# Nanobody substitutions against an HPF/RaiA family protein

The target is an HPF/RaiA family ribosome-associated protein from Aquimarina.

Target sequence: MEIIFEYHNARSNGYVSSMATKKLKRLIRKYPFIIKSYVFFKEELSLKEKGRGYICGIRLSSPGPLLYASSHNSDLLSALNETIKSLKTQLNKRKSLLHNG

Starting nanobody, numbered sequentially along the chain: QVQLVESGGGLVQAGGSLRLSCAASESLSSFYAMGWFRQAPGPEREFVATISLEDGRMYYRNSVKGRFTISRDNAKNTVYLQMNNMKPEDTAVYYCAALGDDPSDSDTVYWYWGQGTQVTVSS

Structure prediction before any mutation:
């Protein structure tokens, strides 16, 4: 699967990108209709004083409308995990529709 | 290197049937999933059907449900797409695809692609 990473107002982080790749691997194995994913990480200073200044957004190429989720958290890995959880919920709905013939 | 060889494409009249075959150079147990994607005239390659080789679940694009059936033969390392009641909008290059580990990086997955086979449905 092609995975494109972008960092917006945040330093690139090889560890978080590696963890995103591993989590997306598990996701595409379960939902083998995903071709490509687009992952962005952002640091939003205005949210940091609230402990939620790290943002992860993921867009997936799949049949039908684009699947997208994003989240804010106190660190990038926590934001990534929350975003993956939201995508799984959307993918489960999409998978059910694709499976019924 | 994984090699996927498609066959069975061609010209068919609307309402007709074709069966595509995709022979893999490795055991199907080497993959997490296999299936078919297509590229119609235009820029986008679209999902048609896949089968998870981990749990056997099959997935179909909505417009082909009830008309197309994906299946596999593990002994022949082959995946099939039976296409019935074909329509002009099914005209595309059909690509076999297999999802497996990247041999240079086991933390990533890779779609291996065949060269494609042309399917043309005349009205």

All structures and binding effects described here were predicted by computation, not measured.

Round 1. Leu99→Tyr changed a CDR3 residue of the binder that rested against the target's Ile28. It was evaluated for its effect on binding, and the prediction was strongly unfavorable. No reliable binding pose emerged, perhaps because a rigid aromatic ring fitted poorly where leucine had sat. The starting design remained the incumbent, the best design so far.

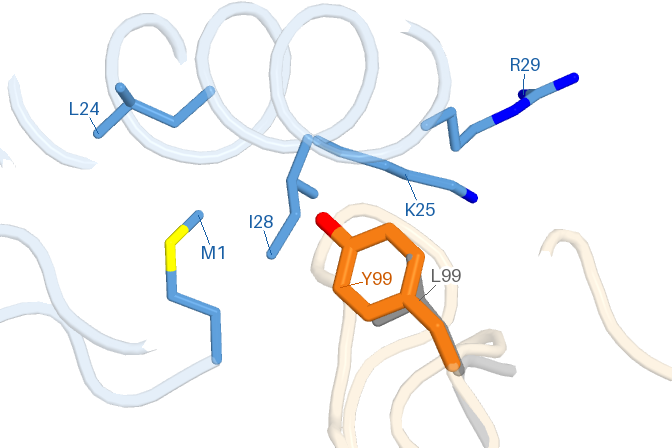
Leu99→Tyr near target Lys25, Ile28 and Arg29, with the old side chain in gray, the new one in orange and target residues in blue. In every panel, a dashed line is a polar contact in that particular model; only those that persist from model to model count as bonds in the text.

Round 2. Tyr59→Ser replaced a CDR2 ring that lay against the target's Pro32, Phe33, Lys95, Leu98 and His99. With this substitution, binding was predicted to be far poorer. The complex could not be modelled with confidence, and serine was probably too small to cover that broad patch.

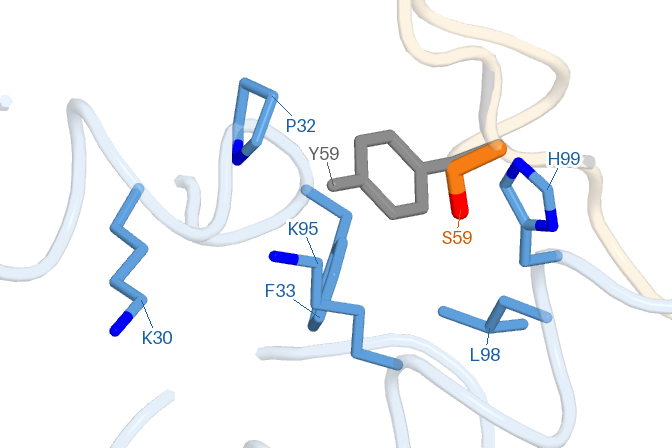
Tyr59→Ser with target Pro32, Phe33, Lys95, Leu98 and His99.

Round 3. Asp107→Glu lengthened a CDR3 side chain that formed a salt bridge with the target's Lys22. The predicted result was an improvement, and the variant became the incumbent. Glu107 only grazed target Lys22 and Arg26. The binder's Tyr60 gained contact with target Asn100, while its Lys65 and Val109 lost hydrogen bonds and its Thr108 left target Thr21. These contacts did not readily explain the gain.

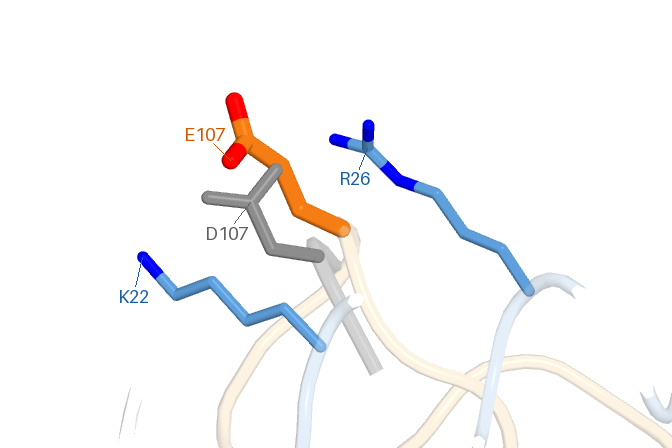
Asp107→Glu with target Lys22 and Arg26.

Round 4. Tyr32→Ser removed a CDR1 ring that leaned on the target's Arg29. When its effect on binding was computed, the call was strongly unfavorable. No dependable pose was found. An aromatic face suits the flat, charged end of arginine, and serine probably offered nothing equivalent.

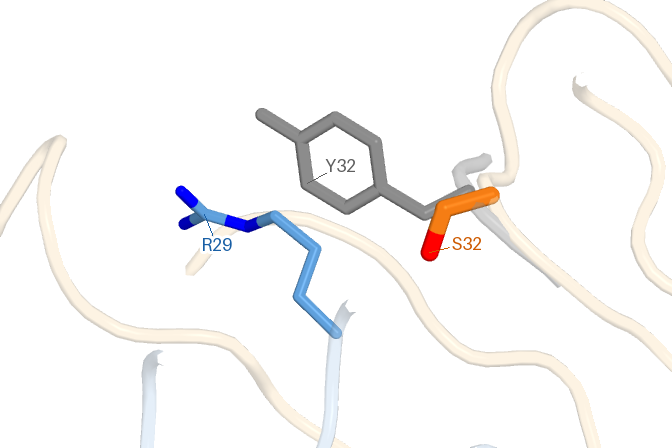
Tyr32→Ser with target Arg29.

Round 5. Leu99→Arg put a long, positive side chain at the binder position touching target Ile28. Binding was predicted to be better, and Arg99 joined Glu107 in the incumbent. The arginine kept the Ile28 contact, formed a salt bridge with target Glu2 and hydrogen-bonded to the backbone of target Ile34 and Ile35. Its hydrocarbon stem apparently did leucine's job while its tip reached polar partners. Nearby, the binder's Tyr32 gained a hydrogen bond to target Lys25, and its Thr50 lost one to the backbone of target Pro32.

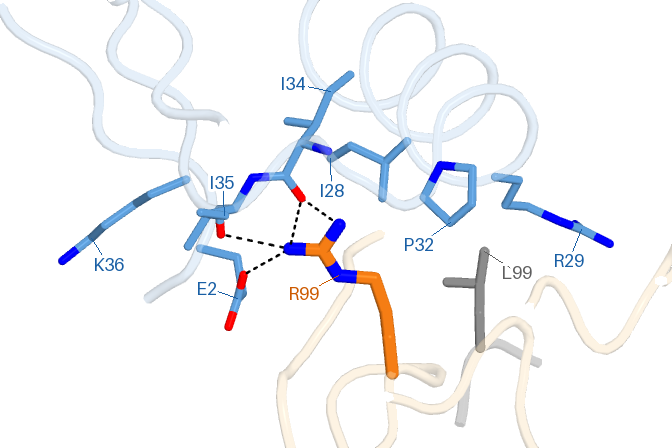
Leu99→Arg with target Glu2, Ile28, Ile34 and Ile35.

Round 6. Tyr59→Phe took only the hydroxyl from the binder ring that spanned target Pro32, Phe33, Lys95, Leu98 and His99. In the prediction, this was a large setback, with no trustworthy pose. Since serine had also fared badly, the position seemed to need both ring and hydroxyl, although the modelled contacts showed no hydrogen bond to the target that would explain it.

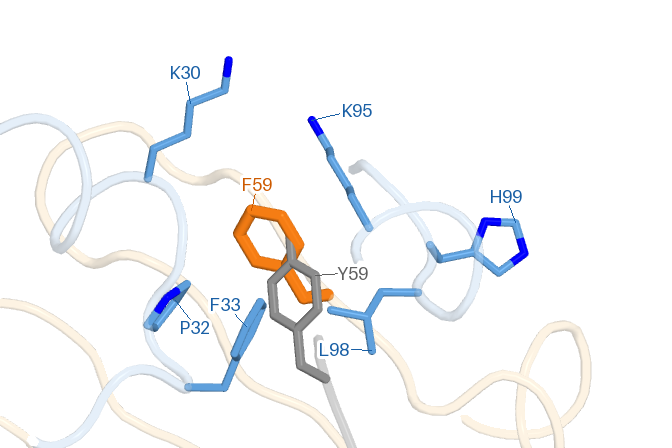
Tyr59→Phe with target Pro32, Phe33, Lys95, Leu98 and His99.

Round 7. Glu54→Tyr exchanged a CDR2 acid that formed a salt bridge with the target's Arg29. The computed verdict on binding was strongly unfavorable. The variant had no convincing pose, plausibly because a neutral ring could not replace the charge pairing.

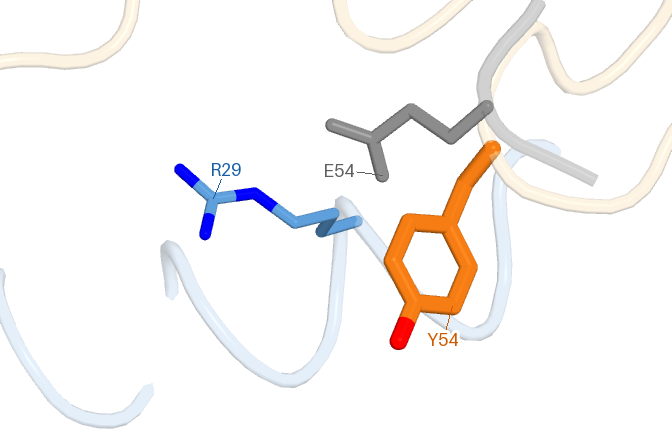
Glu54→Tyr with target Arg29.

Round 8. Met58→Ile altered a CDR2 residue whose backbone hydrogen-bonded to the backbone of target Asn100. With isoleucine there, binding was expected to be much poorer, and no reliable pose was obtained. Isoleucine branches right beside the main chain, which may have disturbed the local geometry.

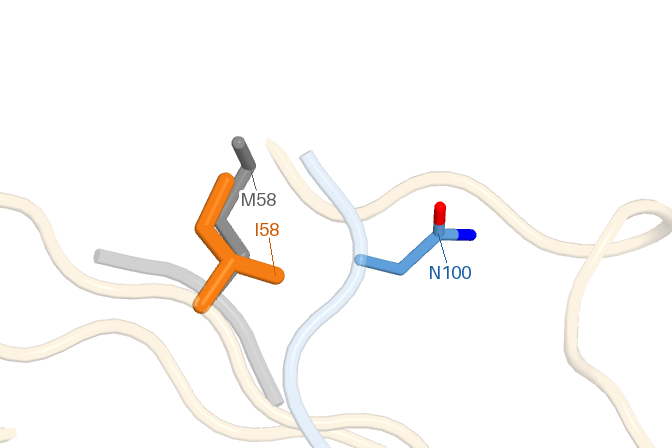
Met58→Ile with target Asn100.

Round 9. Thr50→Val swapped a hydroxyl for a methyl group on a CDR2 residue that by now only brushed the target's Pro32 and Phe33. The prediction was a large improvement, and Val50 entered the incumbent. Valine settled against target Pro32, and the binder's Arg99 gained a hydrogen bond to that proline's backbone. With threonine's own hydrogen bond already gone, a nonpolar group of the same shape probably suited this hydrophobic spot better.

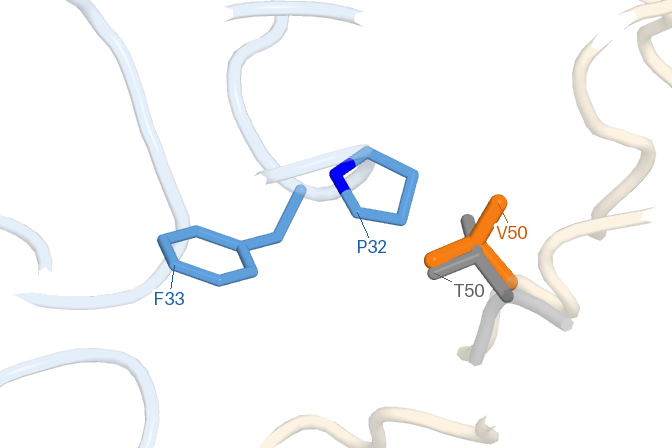
Thr50→Val with target Pro32 and Phe33.

Round 10. Tyr32→Lys replaced the binder ring that now touched target Lys25 and Arg29 and hydrogen-bonded to Lys25. Its predicted effect on binding was strongly unfavorable, and no credible pose appeared. The substitution removed the aromatic surface and probably added repulsion from both positive neighbors.

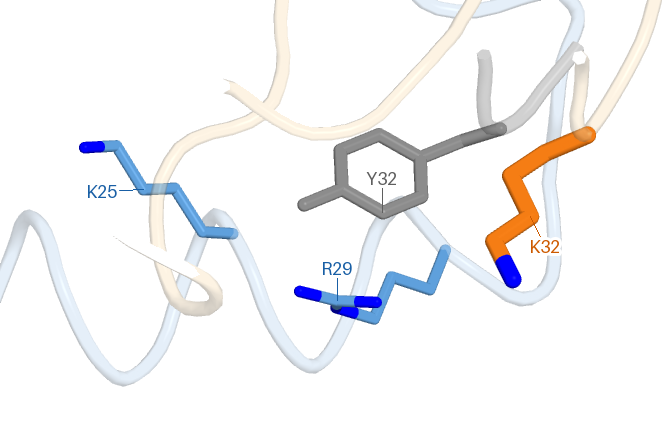
Tyr32→Lys with target Lys25 and Arg29.

Round 11. Tyr110→Phe trimmed the hydroxyl from a CDR3 residue whose backbone hydrogen-bonded to the target's Glu2. Binding was predicted to be comparable, so the incumbent stood. Phe110 kept the same bond, which suggested that the main chain mattered more here than the hydroxyl.

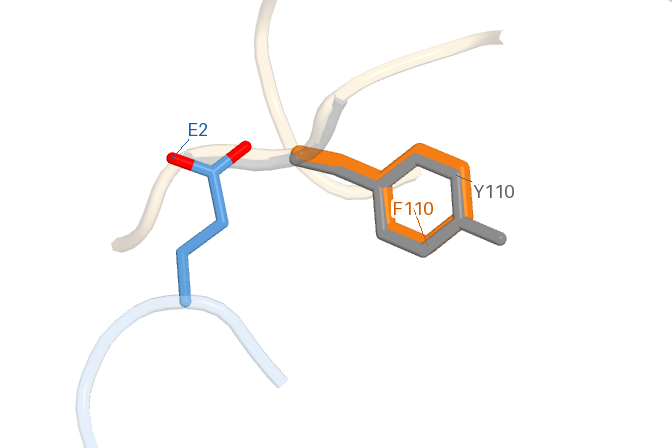
Tyr110→Phe with target Glu2.

Round 12. Trp111→Val shrank a CDR3 residue that lay against target Glu2, bonded to it through its own backbone, and also hydrogen-bonded to the backbone of target Ile35. The computed outcome was a large setback. Valine still touched Glu2 but made neither hydrogen bond. The pose shifted, the binder's Arg99 lost its salt bridge to Glu2, and its Tyr32 left target Lys25. Tryptophan's bulk and ring NH probably helped hold the whole arrangement in place.

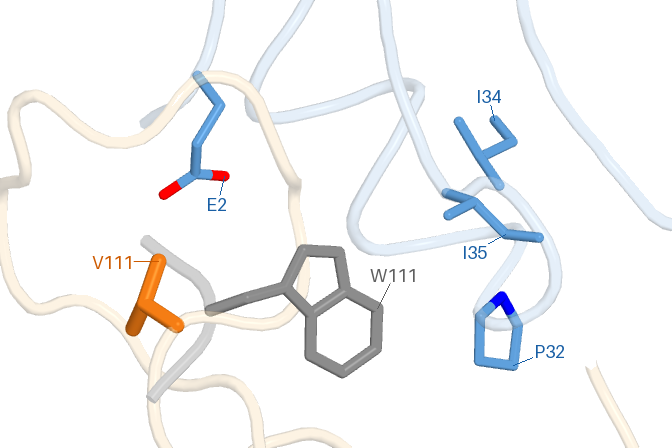
Trp111→Val with target Glu2, Pro32, Ile34 and Ile35.

Round 13. Tyr32→Asn put a small amide in place of the binder ring lying across target Lys25 and Arg29. The predicted call on binding was strongly unfavorable. Asn32 scarcely reached Arg29 and no longer met Lys25. New contacts elsewhere, including a salt bridge from the binder's Asp101 to Arg29, did not compensate. Polarity without the ring's reach and surface appeared insufficient.

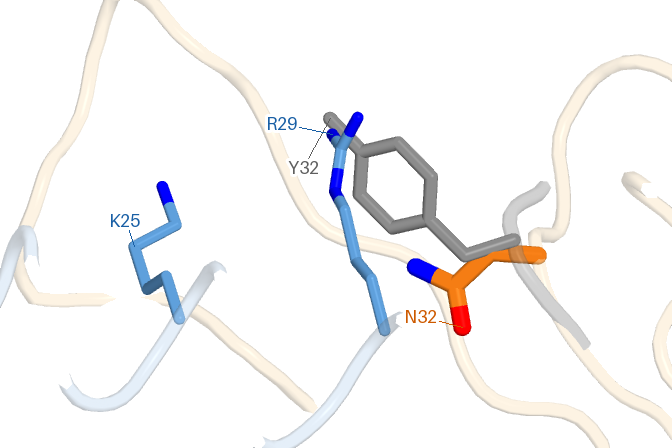
Tyr32→Asn with target Lys25 and Arg29.

Round 14. Met58→Arg changed a binder residue that at this stage rested on the target's terminal Gly101. Binding was expected to be about the same, and the incumbent kept methionine. Arg58 made a backbone-to-backbone hydrogen bond with target Asn100 and another bond to the backbone of Gly101, with no clear net benefit. Unlike isoleucine, methionine and arginine are both unbranched near the main chain, which may be what this position required.

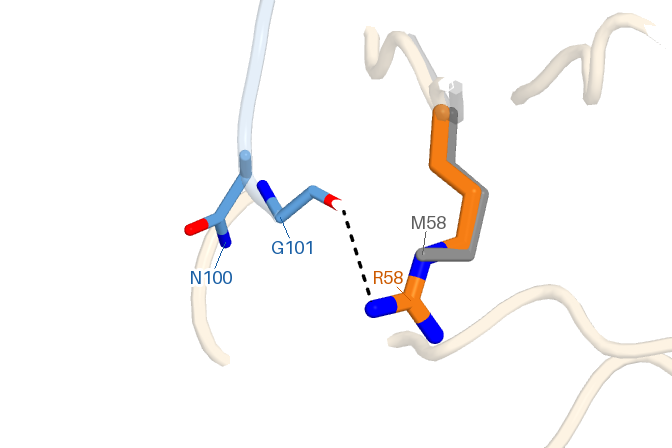
Met58→Arg with target Asn100 and Gly101.

Round 15. Tyr32→Arg offered a long side chain with a flat, charged tip in place of the binder ring on target Lys25 and Arg29. The prediction was a large setback, with no dependable pose. As with lysine, like charges probably clashed, though the results for serine and asparagine suggested that losing the ring was costly in itself.

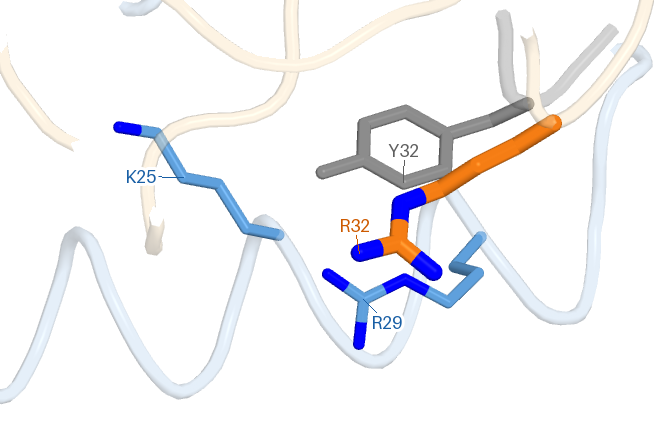
Tyr32→Arg with target Lys25 and Arg29.

Round 16. Arg99→Met replaced the binder residue that touched target Ile28, paired with Glu2 and bonded to the backbone of Pro32, Ile34 and Ile35. The computed effect on binding was strongly unfavorable, and no pose could be assigned with confidence. Methionine could not supply that polar network. Leucine had managed without it in earlier designs, so side-chain shape or the changed surroundings may also have mattered.

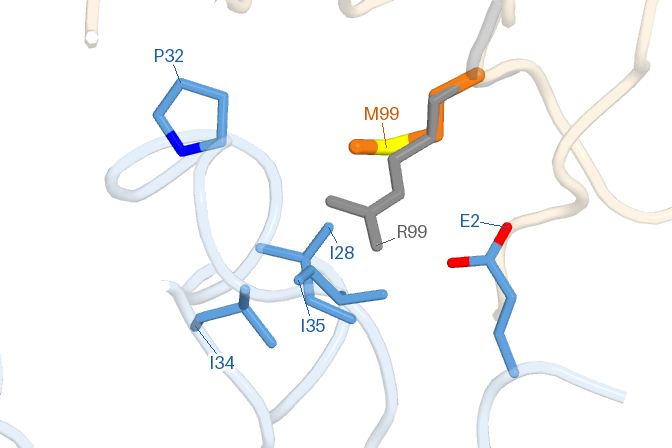
Arg99→Met with target Glu2, Ile28, Pro32, Ile34 and Ile35.

Round 17. Glu54→Tyr was tried again, now with Val50 in the binder, at the acid that lay against target Arg29 and formed a salt bridge with it. Binding was predicted to be poorer, though by less than before. Tyr54 found no stable contact with the target, and the binder's Arg99 and Tyr110 each lost a hydrogen bond. Both attempts pointed to the value of a negative charge beside Arg29.

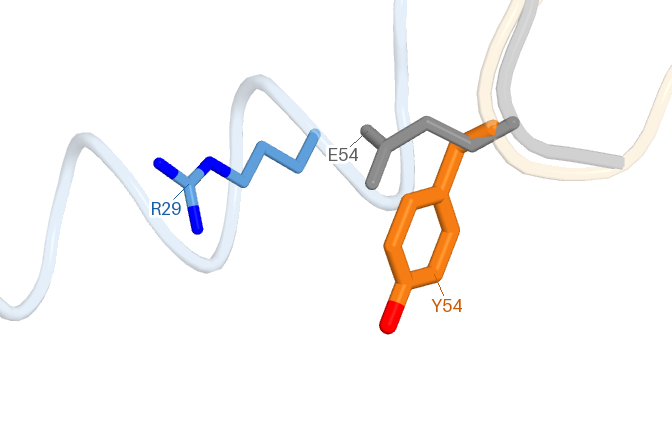
Glu54→Tyr with target Arg29.

Round 18. Glu107→Ser shortened a CDR3 residue that by then hydrogen-bonded to the target's Ser18. In the prediction, this was a neutral change, and the incumbent kept glutamate. Ser107 only skimmed target Thr21 and Lys25. Neither the charge nor the bond to Ser18 seemed essential, so the earlier gain may have come more from removing aspartate than from adding glutamate.

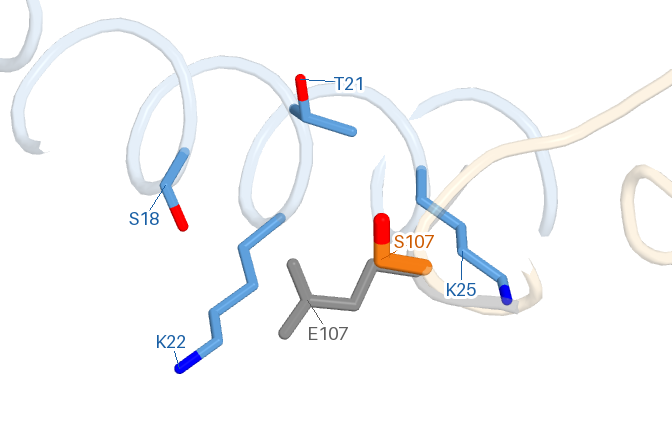
Glu107→Ser with target Ser18, Thr21, Lys22 and Lys25.

The best design overall was the incumbent from round 9, carrying Thr50→Val + Leu99→Arg + Asp107→Glu. Its predicted binding was far better than that of the starting nanobody, and its interface was modelled with confidence.

Final sequence: QVQLVESGGGLVQAGGSLRLSCAASESLSSFYAMGWFRQAPGPEREFVAVISLEDGRMYYRNSVKGRFTISRDNAKNTVYLQMNNMKPEDTAVYYCAARGDDPSDSETVYWYWGQGTQVTVSS

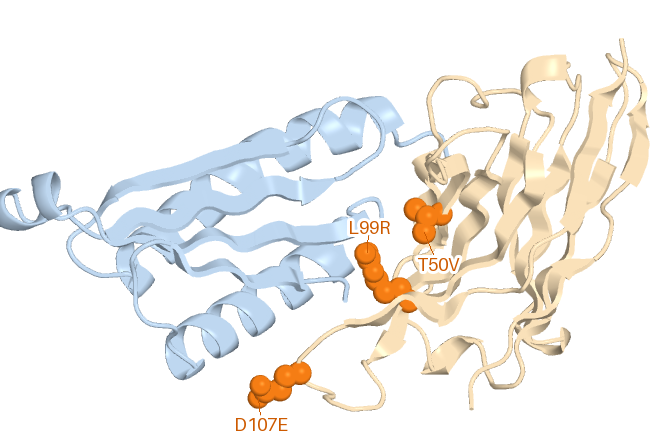
The final complex, with the target in pale blue, the binder in pale orange and the side chains that differ from the start as orange spheres.

Against the target's positive helix face at Lys25 and Arg29, the predictions favored tyrosine at binder position 32 and glutamate at 54. Over the target's Pro32 and Phe33, they favored a small nonpolar valine at 50 and an intact tyrosine at 59, which also reached Lys95, Leu98 and His99. Around the target's Glu2, Ile28 and Ile35, they favored arginine at 99 and tryptophan at 111, both combining packing with hydrogen bonds to the target's backbone. The binder's Phe37, Phe47 and Asp101 also made contacts but were never varied.

There was more freedom at binder positions 107 (glutamate or serine), 110 (tyrosine or phenylalanine) and 58 (methionine or arginine). The predictions argued against small or positive residues at 32, tyrosine in place of the acid at 54, isoleucine at 58, loss of either ring or hydroxyl at 59, tyrosine or methionine at 99, and a small side chain at 111.